The binder, a nanobody, covers a largely hydrophobic patch on a thioredoxin domain-containing protein from Rhodosorus marinus. A helical stretch rich in leucine and proline forms one side of the patch, and a loop leading into a second helix forms the other, with lysines around the rim.

Target sequence: MYSFVNGVGFESRRGGVAKRERRARFTVVEAVRSLKDADFEESVLKAEKPVLVDFYATWCGPCKLLSPLVDWAGREYKDSLEVYKVNIDEETEYVKMFNISALPHLVLFHNGKDKMHVTGLLKKGELAKQLEEHLQN

Starting nanobody: QVQLVESGGGLVQAGDSLRLSCAASGRTDSLLVMGWFRQAPGKERERVASILLDDGLTDYADSVKGRFTISRDNAKRTLYLQMNTLKPEDTAVYYCAAVDSDQKEYWGQGTQVTVSS

The two are predicted to dock like this:
Amino acid sequence: MYSFVNGVGFESRRGGVAKRERRARFTVVEAVRSLKDADFEESVLKAEKPVLVDFYATWCGPCKLLSPLVDWAGREYKDSLEVYKVNIDEETEYVKMFNISALPHLVLFHNGKDKMHVTGLLKKGELAKQLEEHLQN
Amino acid sequence: QVQLVESGGGLVQAGDSLRLSCAASGRTDSLLVMGWFRQAPGKERERVASILLDDGLTDYADSVKGRFTISRDNAKRTLYLQMNTLKPEDTAVYYCAAVDSDQKEYWGQGTQVTVSS
């Protein structure tokens, strides 16, 4: 796992400061956090930042294949976006409220409103475009 | 349609390496993601690794990080799983899976990997 200083091949250049992206990578890239219904209002609906929620189920194979894209979004937009996942078999209140009927299902929330719904897998560029439309005022 | 055919399974000793292949044929131009799953006897099927086909982003189950590498050959439409430092716990049927832009799932028939101590 940590052979990554590996790949950096060590310093494409000698400027130690030029390696700030690696120092940002000192922050462990955390897996997207799971939410329970009890925490959804505070973490999603009352959040100051936009929040992307990945609604999934453990029996949903495509949902598990989506994780690289959702993890990427959490890393790429970490300063402007919060990202969570919700297991629809365990948490049902907001699944019903926002009419989550097909998986995988991504919803962008901002100011307590569901601004964007995406069902199914999509390309990284398309997700980025849709997110950036909502993340820029 | 898309057809997925796994190969490369077999019986190996703990510590050995093995490379699985998954050949994709048919209308593969609409595939968005591919991955490997495995199912040991009496266990639920679990994701092993996945790769997004547009930019190559990958993810791995914690149990295989650092030992397994998913990759693909764009020209041949072949997905690989390089499995190093195999353990008896890696014994399972390994399945290739893909999802297309219409969200249709495709699965191979599986290939057996058995790791003896």

Residues are numbered sequentially along each chain, without an antibody numbering scheme. All structures and effects on binding described here are computed, not measured. Each design is built on the current lead and compared with it, beginning with the starting nanobody.

## Design 1: L52I

The nanobody's L52, in CDR2, rests against target P68 and L69. Relative to the current lead, L52I is probably the weaker binder. No reliable pose emerges. Isoleucine is just as hydrophobic but branches nearer the backbone, so shape may matter here.

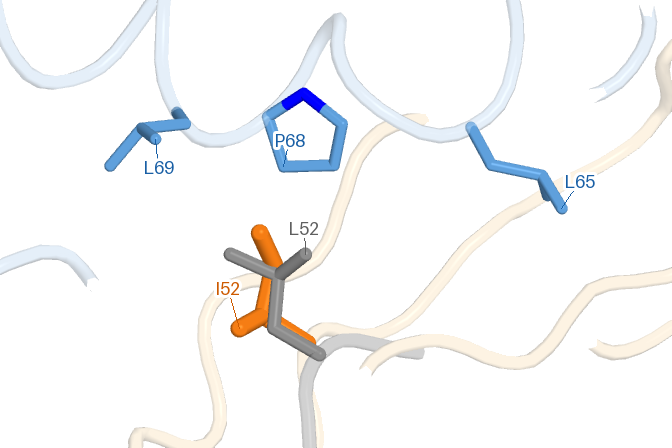
L52I beside target L65, P68 and L69, with the old side chain gray, the new one orange and target residues blue. The close-ups each come from a single predicted structure, whose polar contacts are dashed; a bond that most other predictions lack is treated as absent in the text.

## Design 2: L52F and D54T

L52 changes again, now with D54, which lies against target K123 and hydrogen-bonds to the backbone of K124. The variant shows reduced predicted binding. Its placement is uncertain; a bulky ring or the loss of aspartate could be responsible.

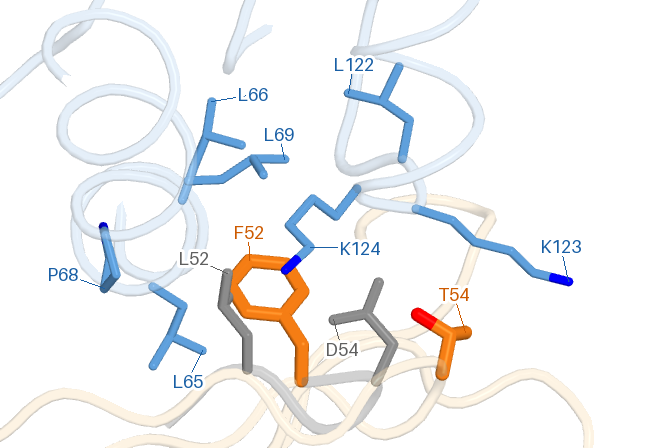
L52F and D54T near target P68, L69, K123 and K124.

## Design 3: V99P

V99, in CDR3, touches target P62 and L121. With proline here, modelled binding is diminished. The complex is poorly defined, perhaps because proline restricts the loop's backbone and removes its amide hydrogen.

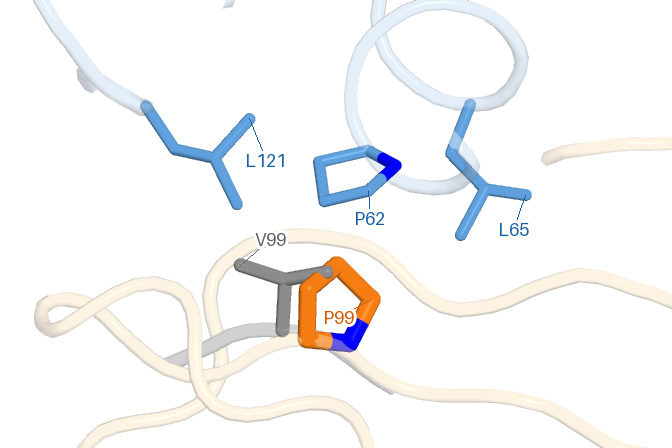
V99P with target P62, L65 and L121.

## Design 4: L57W

L57, in CDR2, leans on target W72. The L57W variant is predicted to engage the target less strongly than the current lead. Tryptophan could in principle stack on W72, but no dependable pose results, and the ring may be too large.

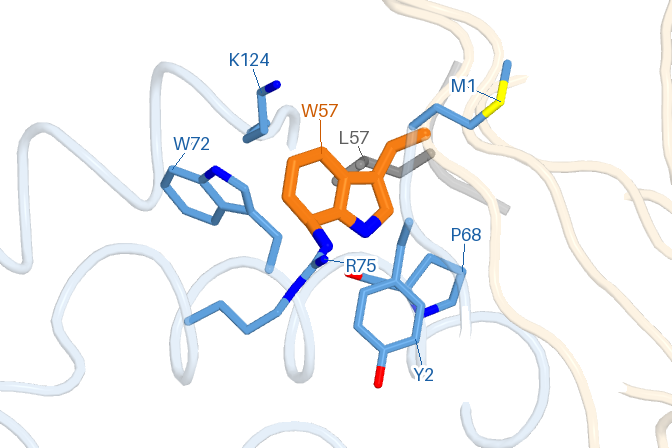
L57W with target residues including P68, W72 and R75.

## Design 5: Q103Y

Q103, in CDR3, contacts target G120 and L121 and hydrogen-bonds to the L121 backbone. The Q103Y mutation reduces predicted affinity. The model settles on no clear arrangement; a rigid ring may fit poorly so near the target's backbone.

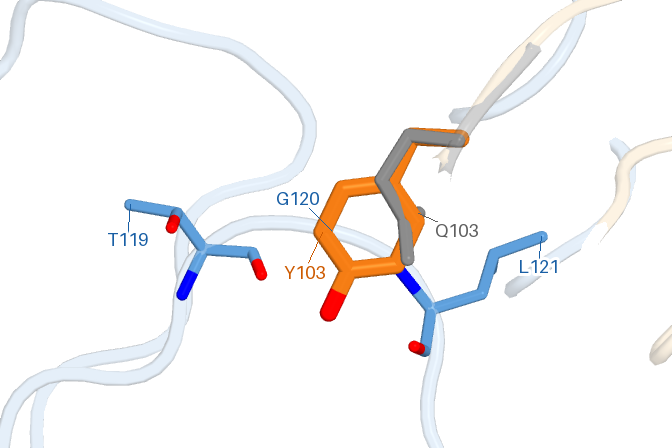
Q103Y overlaid on the current lead's pose, beside target T119, G120 and L121.

## Design 6: L32Y

L32, in CDR1, sits against target L121 and K123. The L32Y variant is probably about as good a binder as the current lead.

Tyrosine reaches target L66, L121 and L122 and hydrogen-bonds to the L122 backbone, while the nanobody's D59 gains packing against target S67. However, the salt bridge from D55 to target K124 disappears, V99 leaves target L121, and Q103 leaves target G120. Gains and losses seem to cancel, and the mutation is not kept.

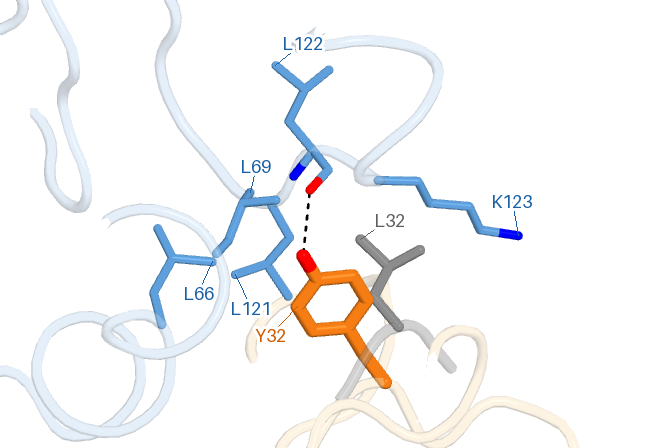
L32Y among target L66, L69, L121, L122 and K123.

## Design 7: D54F and L57F

Phenylalanines replace two CDR2 residues: D54, beside target K123 and K124, and L57, beside target W72. The variant shows reduced binding in the prediction. It lacks a trustworthy pose, and the effects of the two rings cannot be separated.

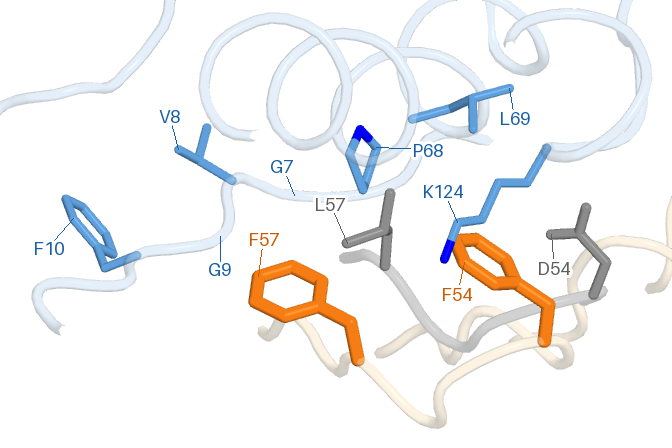
D54F and L57F with target residues including F10, P68, L69 and K124.

## Design 8: D55I

D55, in CDR2, lies against target K124 and forms a salt bridge with it. With isoleucine here, computed binding is diminished. No convincing complex forms. L32Y lost the same bridge at no net cost, so placing a branched, hydrophobic residue at this polar rim may be part of the problem.

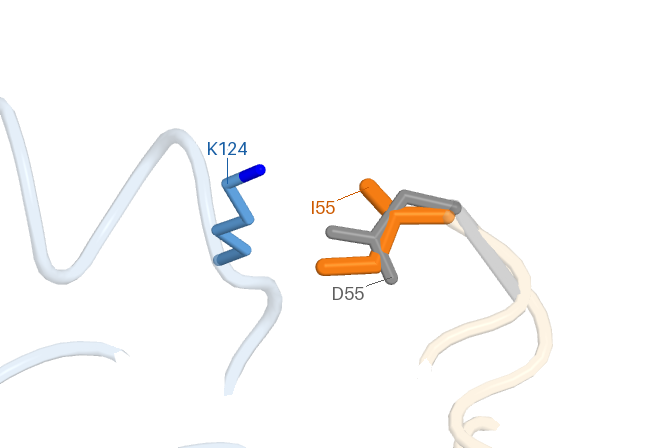
D55I overlaid on the current lead's pose, next to target K124.

## Design 9: S50D and D55S

Both mutations fall in CDR2, where S50 touches target L65 and D55 pairs with target K124. The variant is expected to engage the target less strongly than the current lead. Its position is unresolved. A charge against leucine could be costly, but the change at 55 may also contribute.

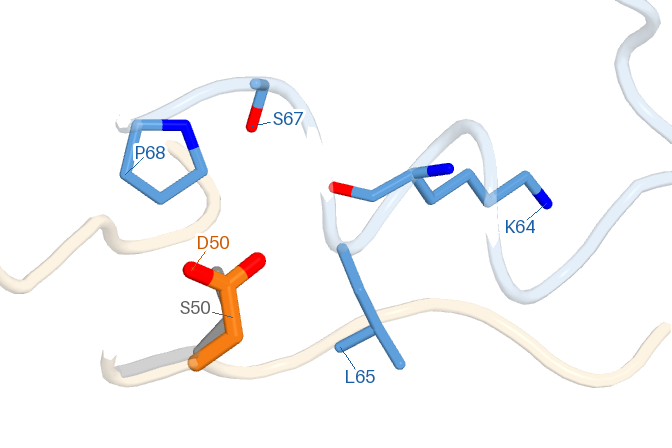
S50D overlaid on the current lead's pose, near target K64, L65, S67 and P68.

## Design 10: V33I

V33, in CDR1, presses on target L65. The V33I mutation lowers predicted affinity. The nanobody finds no well-defined seat, suggesting that there is little room for even one more carbon.

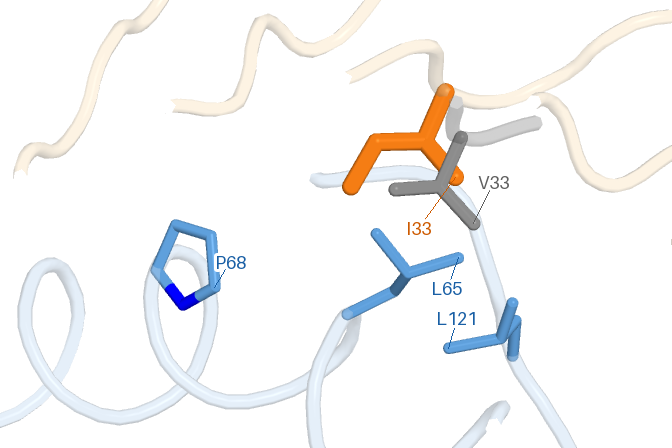
V33I with target L65, P68 and L121.

## Design 11: V33A

The same valine facing target L65 now becomes alanine. Compared with the current lead, V33A is probably the stronger binder.

Alanine still touches L65. The nanobody's V99 now reaches L65 too, and framework R47 gains a hydrogen bond to target S67. Together with V33I, this suggests that a smaller side chain lets the helix settle closer. V33A becomes the current lead.

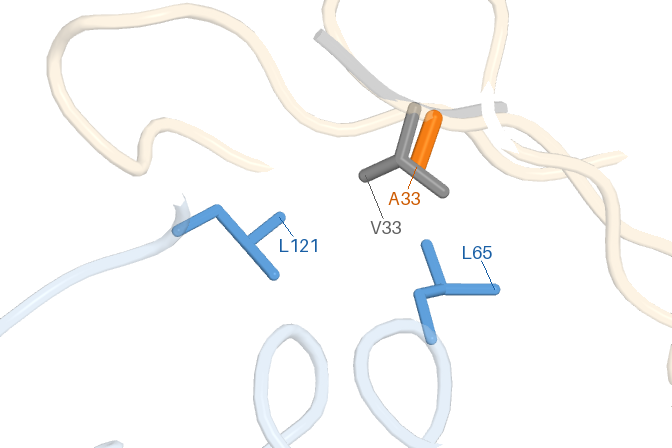
V33A beside target L65 and L121.

## Design 12: V99Y

In the current lead, V99 contacts target P62, L65 and L121. The V99Y variant shows reduced modelled binding.

Tyrosine keeps P62 and L121 but misses L65, and the nanobody's Q103 loses its packing against L121. The ring may be wedging CDR3 away from the surface.

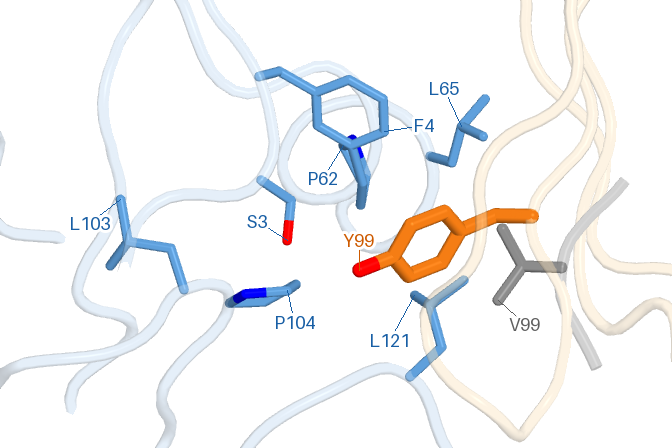
V99Y with target residues including P62, L65 and L121.

## Design 13: S50M

Methionine replaces the small S50 that meets target L65. Predicted binding is sharply diminished. No credible pose remains. Although methionine suits leucine chemically, its length probably crowds the helix.

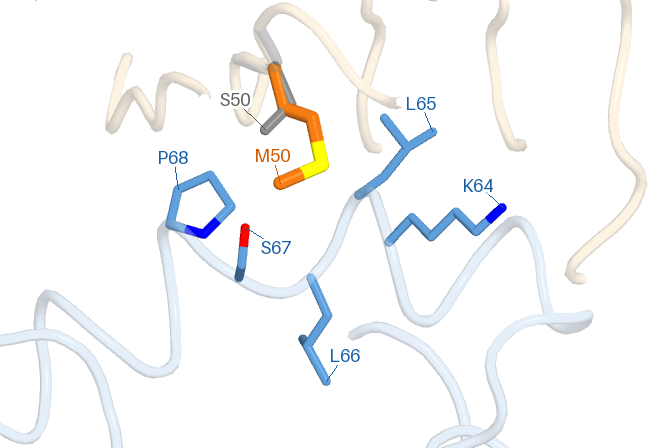
S50M overlaid on the current lead's pose, along target K64 through P68.

## Design 14: S101R and Q103A

In CDR3, S101 has no consistent contact with the target, while Q103 meets target G120 and L121, hydrogen-bonding to the latter's backbone. The variant is predicted to engage the target more strongly than the current lead.

R101 forms a salt bridge with target E126. A103 still touches L121 but gives up G120 and the hydrogen bond. In CDR2, S50 gains a hydrogen bond to the backbone of target L65, and L52 reaches target L66. The new charge pair, the reduced bulk or both could explain the gain, since neither mutation is tried alone. Both join V33A in the current lead.

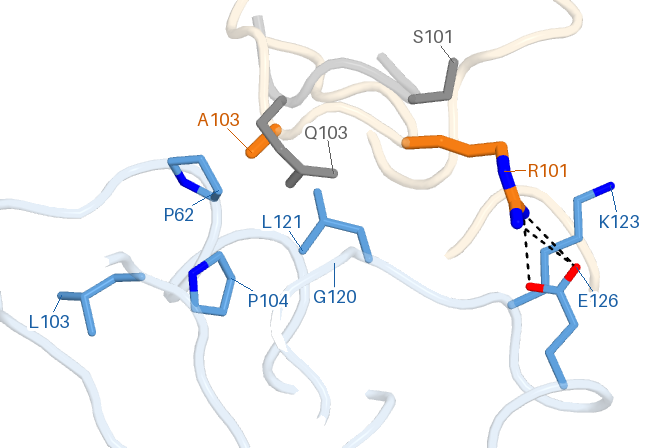
S101R and Q103A near target P62, G120, L121, K123 and E126.

## Design 15: L32D and G35Y

In CDR1, L32 now lies against target L121, L122 and K123, and G35 only grazes target L65. The paired mutations greatly reduce predicted affinity. The complex cannot be placed with confidence. Aspartate puts a charge against leucines, and tyrosine adds bulk where there was no side chain; either could be disruptive.

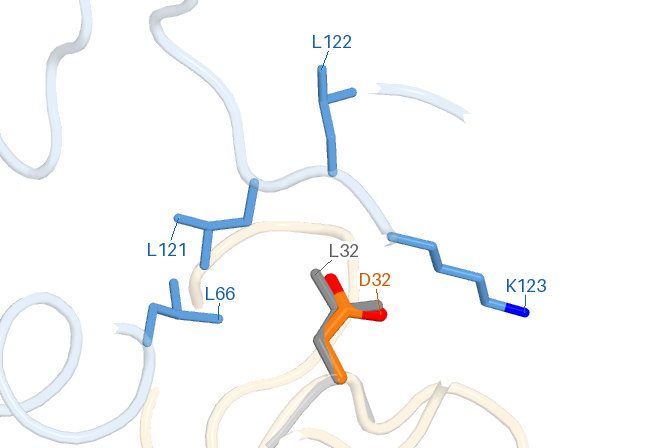
L32D overlaid on the current lead's pose, beside target L66, L121, L122 and K123.

## Design 16: V99A

Alanine replaces V99, which touches target P62, L65 and L121. Against the current lead, V99A is probably a much stronger binder.

A99 retains P62 and L121, and the nanobody's A103 now meets P62. Besides position 99's contact with L65, the design loses the S50 hydrogen bond to target L65, the L52 contact with target L66 and the D55 salt bridge with target K124. The contacts alone do not explain so large a gain. Alanine may let CDR3 sit closer, without the bulk of tyrosine or the backbone constraint of proline. The mutation is kept.

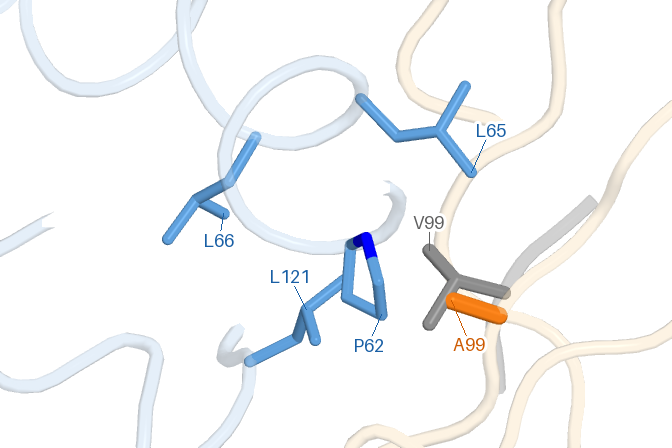
V99A with target P62, L65, L66 and L121.

## What the target favors

The best design carries V33A, V99A, S101R and Q103A. It has a confidently modelled interface and is predicted to bind far better than the starting nanobody.

Final nanobody: QVQLVESGGGLVQAGDSLRLSCAASGRTDSLLAMGWFRQAPGKERERVASILLDDGLTDYADSVKGRFTISRDNAKRTLYLQMNTLKPEDTAVYYCAAADRDAKEYWGQGTQVTVSS

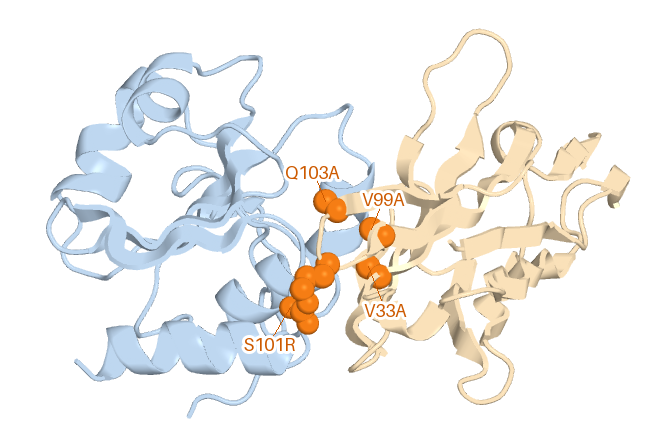
The whole final complex, with the target pale blue, the nanobody pale orange and the mutated side chains as orange spheres.

The predictions favor small nanobody side chains over target P62, L65 and L121: alanine at 33 and 99, and serine rather than methionine at 50. Alanine at 103 is favored together with arginine at 101, which pairs with target E126 and makes a backbone hydrogen bond to target L121.

Around this center, the models favor keeping L52 against target P68 and L69, and L57 against target W72. Position 32 takes leucine or tyrosine against the loop around target L121. The nanobody's F37, R47 and D59 support the contact along the helix, and E105 touches target P62, though none of these is varied. D54 and D55 are best left beside the target's lysines, even without a salt bridge, although D54 is only changed in combination.

The predictions argue against added bulk at 33, 50, 57, 99 and 103, proline at 99, and isoleucine at 52 or 55. More tentatively, they discourage acidic residues facing the target's leucines. On this surface, they favor a close fit over a larger hydrophobic side chain.